Scientist: How does a small protein grip a patch made mostly of alanine, proline and isoleucine, with little charge to pair with? That is the problem on this stress-response A/B barrel domain-containing protein from Fusarium culmorum.

The target sequence is MTLTHTVLFQFKSDVDLSEIKEICDSFLALKDQCIHPTSNSPYIVSLVGGKDNSPEGMQNGLTHGFVAIFNSAEDRDYYVKSDPAHQAFIAKVGSVLEKATVIDFTDGVF

The starting minibinder, 82 residues long, is NLKEKRFEKIFERLLKKAKKEGVKLNEDEKKALKATMNYIYNQFIKGKSNEKIIKSHERYSPLFSKEHREILLDFLEEILSQ

A model of the two together, with the target as the first chain:
């Protein structure tokens, strides 16, 4: 069952736009950089993201969103717990985020 | 197990060496280095060729700063040494 991994960032107010862009590009690059050790192949099905442009005013300070699709919860678990490219990304972003919010779900499961 | 204990000893020794050399590492950076080293180490204990181990290092090393890449190179050299 595919798993949807949703990540919302609020960058610190003192981070400039070029650094924000670099971080966002690094996040999107994970689609190609994350390799599963069993298949020796990329395992993220889809990874998209961008700056918030919602007109509803309900962002709660969040500024950017990213959505990744995995083929399974097992692949998501490897990504979160073990993937070296993901861990290197976390180390890169930790100092520039005010907060991050993560929601994971299986489509149609309530 | 003995393989996990050996990896942990190598990792801790390399972190101590880096600290003595003035390399600064926060907790996320330590985790990132450890994840890459553990990936390489698992290929080593599974008997993968030196060429595959080197290719794995080449995949992840560019994701680190120059200073942190030296720690990864030290690890690679230790794993590949006789």
């Amino acid at each position: 069952m595919t798993l949807t991994h949703t990540v919302l960032f609020q960058f610190k107010s003192d981070v400039d736009l070029s650094e924000i862009k670099e971080i966002c590009d690094s996040f999107l690059a994970l689609k190609d950089q994350c390799i599963h050790p069993t298949s020796n192949s990329p395992y993220i099905v889809s990874l998209v993201g961008g700056k918030d442009n919602s007109p509803e005013g309900m962002q709660n300070g969040l500024t950017h969103g990213f959505v990744a699709i995995f083929n399974s919860a097992e692949d998501r678990d490897y990504y979160v717990k073990s993937d070296p490219a993901h861990q290197a990304f976390i180390a890169k972003v930790g100092s520039v985020l005010e907060k991050a919010t993560v929601i994971d779900f299986t489509d149609g499961v309530f | 197990n003995l393989k996990e204990k050996r990896f942990e000893k190598i990792f801790e020794r390399l972190l101590k060496k880096a600290k003595k050399e003035g390399v600064k590492l926060n907790e996320d950076e330590k985790k990132a280095l450890k994840a890459t080293m553990n990936y390489i180490y698992n290929q080593f204990i599974k008997g993968k060729s030196n060429e595959k181990i080197i290719k794995s290092h080449e995949r992840y090393s560019p994701l680190f700063s120059k200073e942190h890449r030296e720690i990864l190179l030290d690890f690679l050299e230790e794993i590949l040494s006789q």

Colleague: The structures and binding effects are all computational predictions, with no measurements behind them. The binder's second and third helices lie against target helix residues P84, A85, Q87, A88 and A91, and loop residues I35 and P37. Each mutant is built on the best design so far, the incumbent, and compared with it.

Scientist: What does A32H do to the binder?

Colleague: The modelled interface deteriorates sharply. A32, in binder helix 2, rests against target Q87, and with histidine there is no reliable bound arrangement. The ring may need more room than the two helices leave.

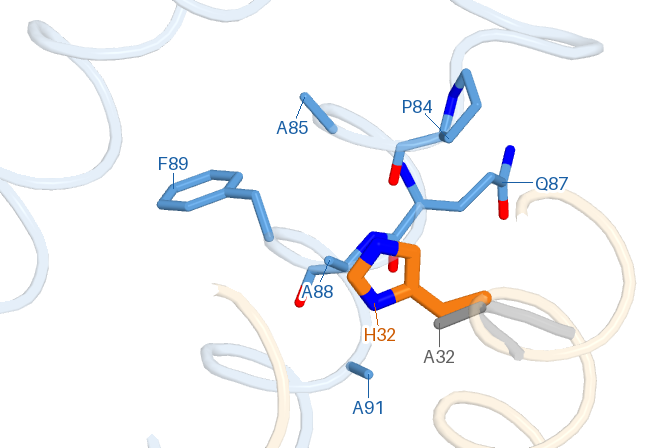
A32H overlaid on the earlier pose near target Q87 and A88, with the old side chain gray, the new one orange and target residues blue. Dashes in these pictures mark polar contacts in a single prediction; the text goes by what most predictions agree on, which may be fewer bonds.

Scientist: And Y60N?

Colleague: It ranks far lower. Binder Y60, in helix 3, lies against target P84, whereas the asparagine mutant cannot be placed with confidence. Aromatic rings pair well with proline, and a short polar amide probably cannot cover it in the same way.

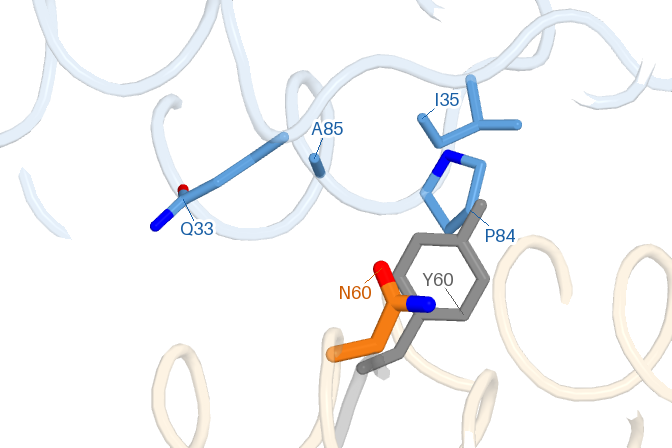
Y60N with target Q33, I35, P84 and A85.

Scientist: How about A32W with Y39P?

Colleague: The predicted effect is strongly negative. Binder A32 meets target Q87 and binder Y39 meets target P37 and P84, but the mutant's position is uncertain. Tryptophan could crowd the interface, while proline removes a ring and could distort helix 2. Their effects cannot be separated.

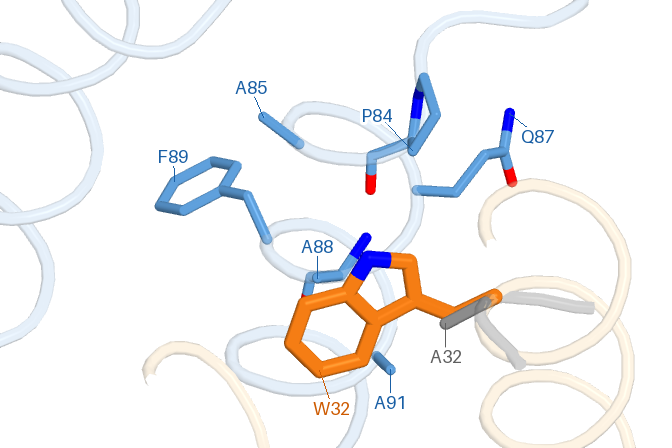
A32W overlaid on the earlier pose near target P84, Q87 and A88.

Scientist: What happens with F64M?

Colleague: Predicted affinity is much lower. F64, in a binder loop, sits against target A88, and methionine yields no trustworthy complex. Both are hydrophobic, so the ring's flat, rigid shape may be what matters.

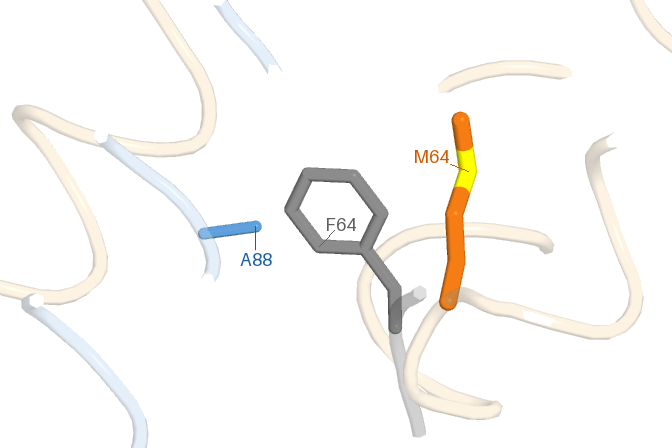
F64M overlaid on the earlier pose beside target A88.

Scientist: Suppose we combine A32L and Y60R.

Colleague: That mutant ranks far lower. The original residues touch target Q87 and P84 respectively, and no dependable pose emerges without them. Leucine adds bulk and arginine puts charge where a ring meets proline, so either could be responsible.

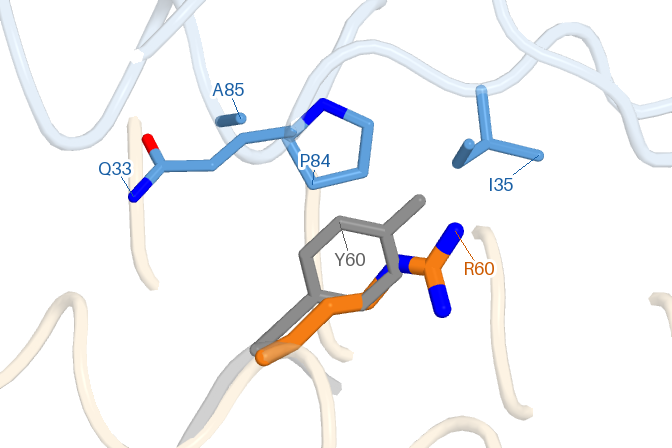
Y60R overlaid on the earlier pose near target I35, P84 and A85.

Scientist: What about D28S with A32G?

Colleague: The modelled interface deteriorates greatly. Binder D28, in helix 2, leans on target A91, and binder A32 on target Q87, but the mutant has no clear placement. Both side chains shrink, and glycine tends to loosen helices. Lost packing is plausible, though neither mutation is isolated.

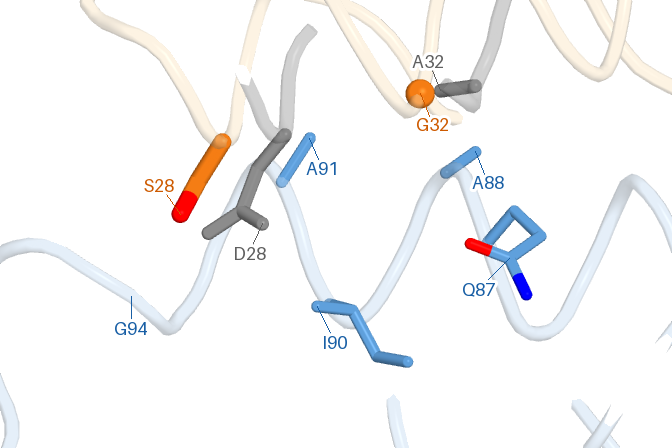
A32G and D28S with target Q87, A88 and A91.

Scientist: And D28M with R59M?

Colleague: The predicted effect is negative and large. Binder D28 touches target A91 and binder R59, in helix 3, lies along target I35; with methionines, the pose is unresolved. Nonpolar replacements might seem suited to such partners, so the contacts alone don't explain this result.

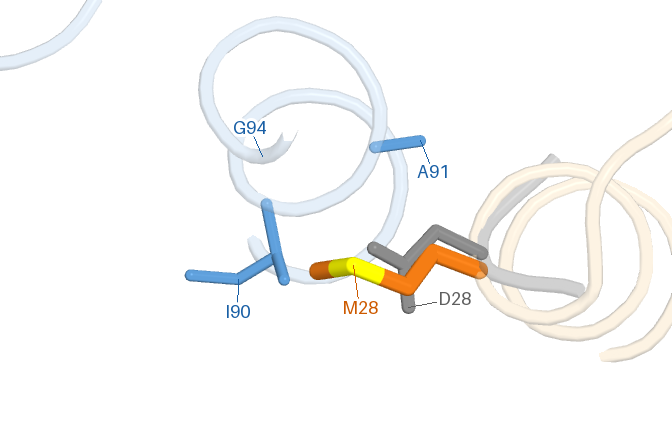
D28M with target I90, A91 and G94.

Scientist: How does Y39F fare?

Colleague: The modelled interface improves, and this mutant becomes the incumbent. Binder F39 nestles against target P37 and P84, just as tyrosine does. Only the hydroxyl goes, which suggests that the ring does the work and that a polar tip is a cost between these prolines.

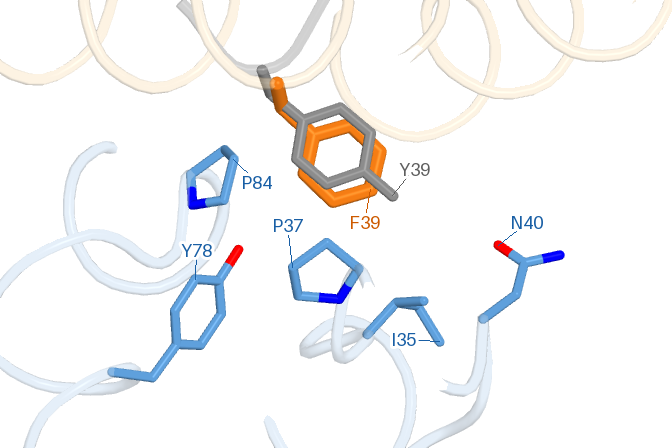
Y39F with target I35, P37, Y78 and P84.

Scientist: What do L15I and K52T do together?

Colleague: The mutant ranks higher, so both are carried forward alongside F39. Binder position 15 is in helix 1 and position 52 in helix 3, and neither touches the target consistently, before or after. An effect on the binder's own fold is possible, but contacts don't explain the gain, and neither mutation can take the credit alone.

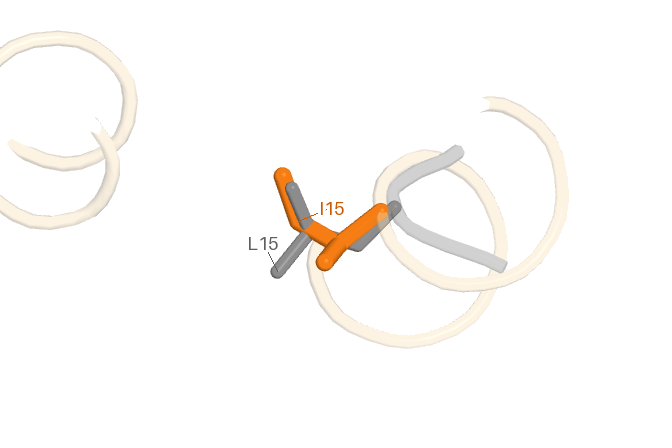
L15I, with no target residue close enough to be drawn.

Scientist: What about K46Q?

Colleague: Predicted affinity is essentially unchanged, and the incumbent stays. At this position in binder helix 2, neither lysine nor glutamine keeps contact with the target, so the charge seems dispensable.

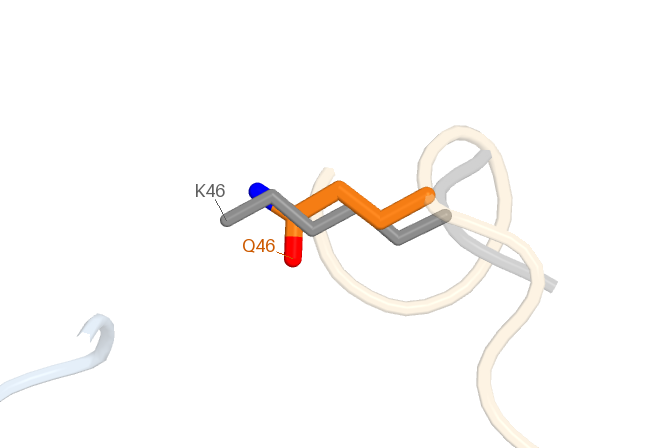
K46Q, with no target residue near enough to show.

Scientist: And E12K together with K46Q?

Colleague: It ranks about level, and neither mutation is kept. Binder position 12, in helix 1, makes no lasting target contact with either charge, and position 46 again makes none. That may be why even a charge reversal is tolerated.

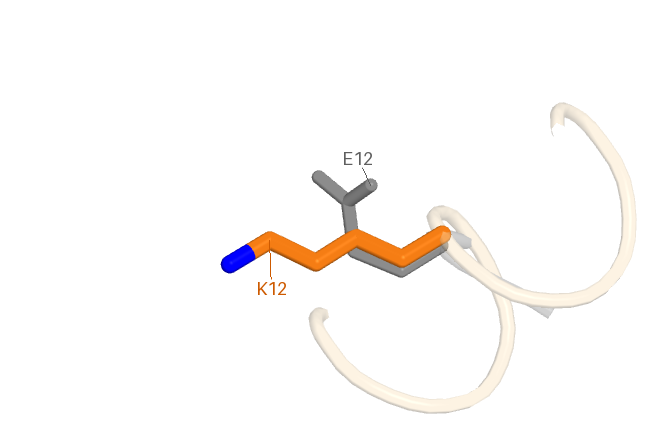
E12K, with no target residue in drawing range.

Scientist: What comes of F39Y with R59E?

Colleague: Predicted affinity is far lower. Binder Y39 still meets target P37 and P84, but E59 loses the contact that R59 makes with target I35. Glutamate is shorter and oppositely charged, and may be unable to lie along the isoleucine. Tyrosine is already the less favored residue at 39, so both mutations may contribute.

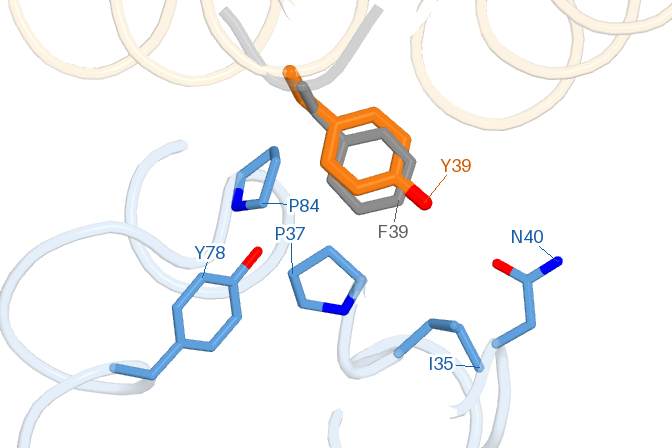
F39Y with target I35, P37, Y78 and P84.

Scientist: How about A32Y with R59F?

Colleague: The modelled interface deteriorates severely. In the incumbent, binder A32 fits against target Q87 and A88, and binder R59 against target I35. With the two rings, no credible pose is found. Crowding at 32 would fit the histidine result, which leaves the effect of F59 itself unknown.

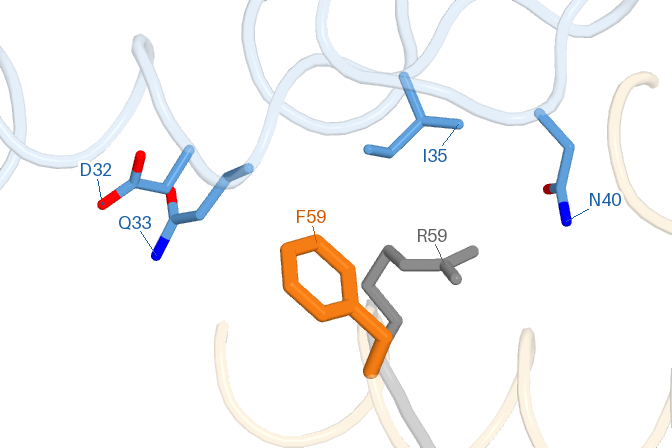
R59F overlaid on the earlier pose near target Q33, I35 and N40.

Scientist: And K31E with R59Q?

Colleague: The predicted effect is negative. Binder position 31, in helix 2, only grazes target Q87 as either lysine or glutamate. Binder Q59 gives up arginine's packing against target I35 and forms a hydrogen bond to the backbone of target Q33. That bond may not repay the lost packing, although the charge reversal at 31 could also matter.

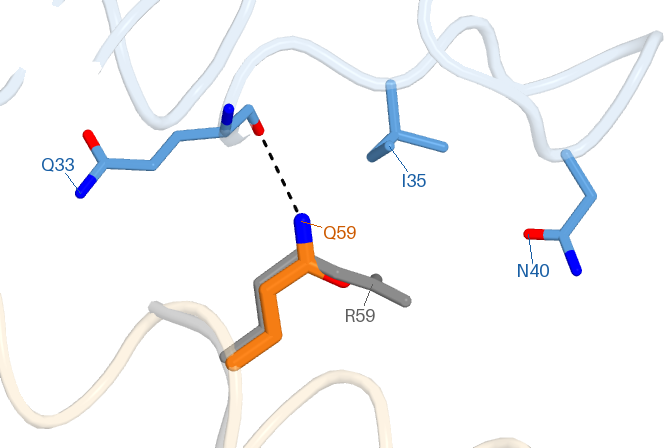
R59Q with target Q33, I35 and N40.

Scientist: What does A32K with T36A do?

Colleague: It ranks far lower. Binder A32 sits against target Q87 and A88, while binder T36, also in helix 2, just brushes target P84. The mutant's placement is unreliable. A long, charged lysine probably fits poorly there, but T36A may share the blame.

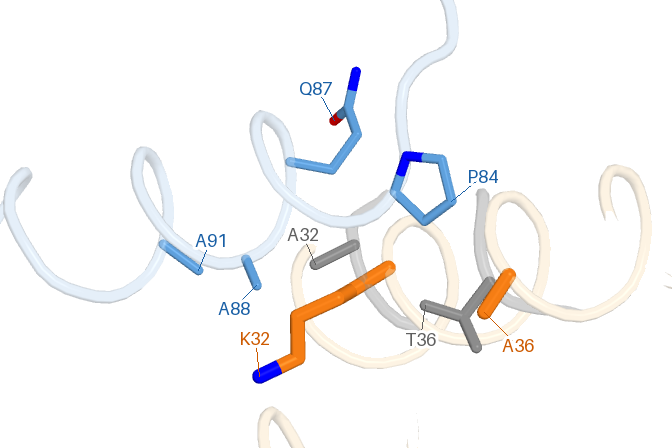
A32K and T36A with target P84, Q87, A88 and A91.

Scientist: And A32Q?

Colleague: Predicted affinity is much lower. Alanine's fit against target Q87 and A88 gives way to a complex that cannot be modelled with confidence. Glutamine is flexible and at home in helices, so this again suggests a space suited to a methyl group.

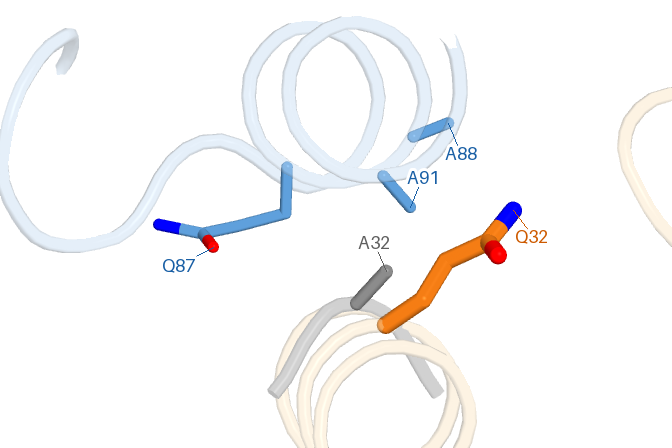
A32Q with target Q87, A88 and A91.

Scientist: Which design comes out best overall?

Colleague: The one carrying Y39F, L15I and K52T. It ranks higher than the start, and its interface is predicted with confidence.

Its sequence is NLKEKRFEKIFERLIKKAKKEGVKLNEDEKKALKATMNFIYNQFIKGKSNETIIKSHERYSPLFSKEHREILLDFLEEILSQ

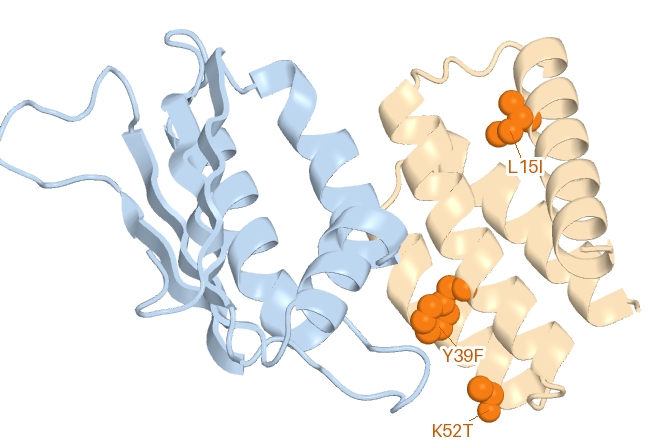
The whole final complex, with the target pale blue, the binder pale orange and side chains that differ from the start as orange spheres.

Scientist: So what does this target want from a binder?

Colleague: The predictions favor close, largely nonpolar packing, with rings against the target's prolines and small side chains against its helix. On the binder, that means phenylalanine rather than tyrosine at 39 against target P37 and P84, tyrosine at 60 against P84, and phenylalanine at 64 against A88. Binder position 32 favors alanine against target Q87 and A88.

Binder R59 along target I35 and binder D28 on target A91 look worth keeping, although they change only in paired mutations. Binder A35, against target P84 and Q87, and binder L63, against target A85 and A88, complete the interface but are untested.

The predictions argue against adding bulk at binder position 32, replacing the rings at 60 or 64 with asparagine or methionine respectively, and assuming that a new hydrogen bond makes up for lost packing.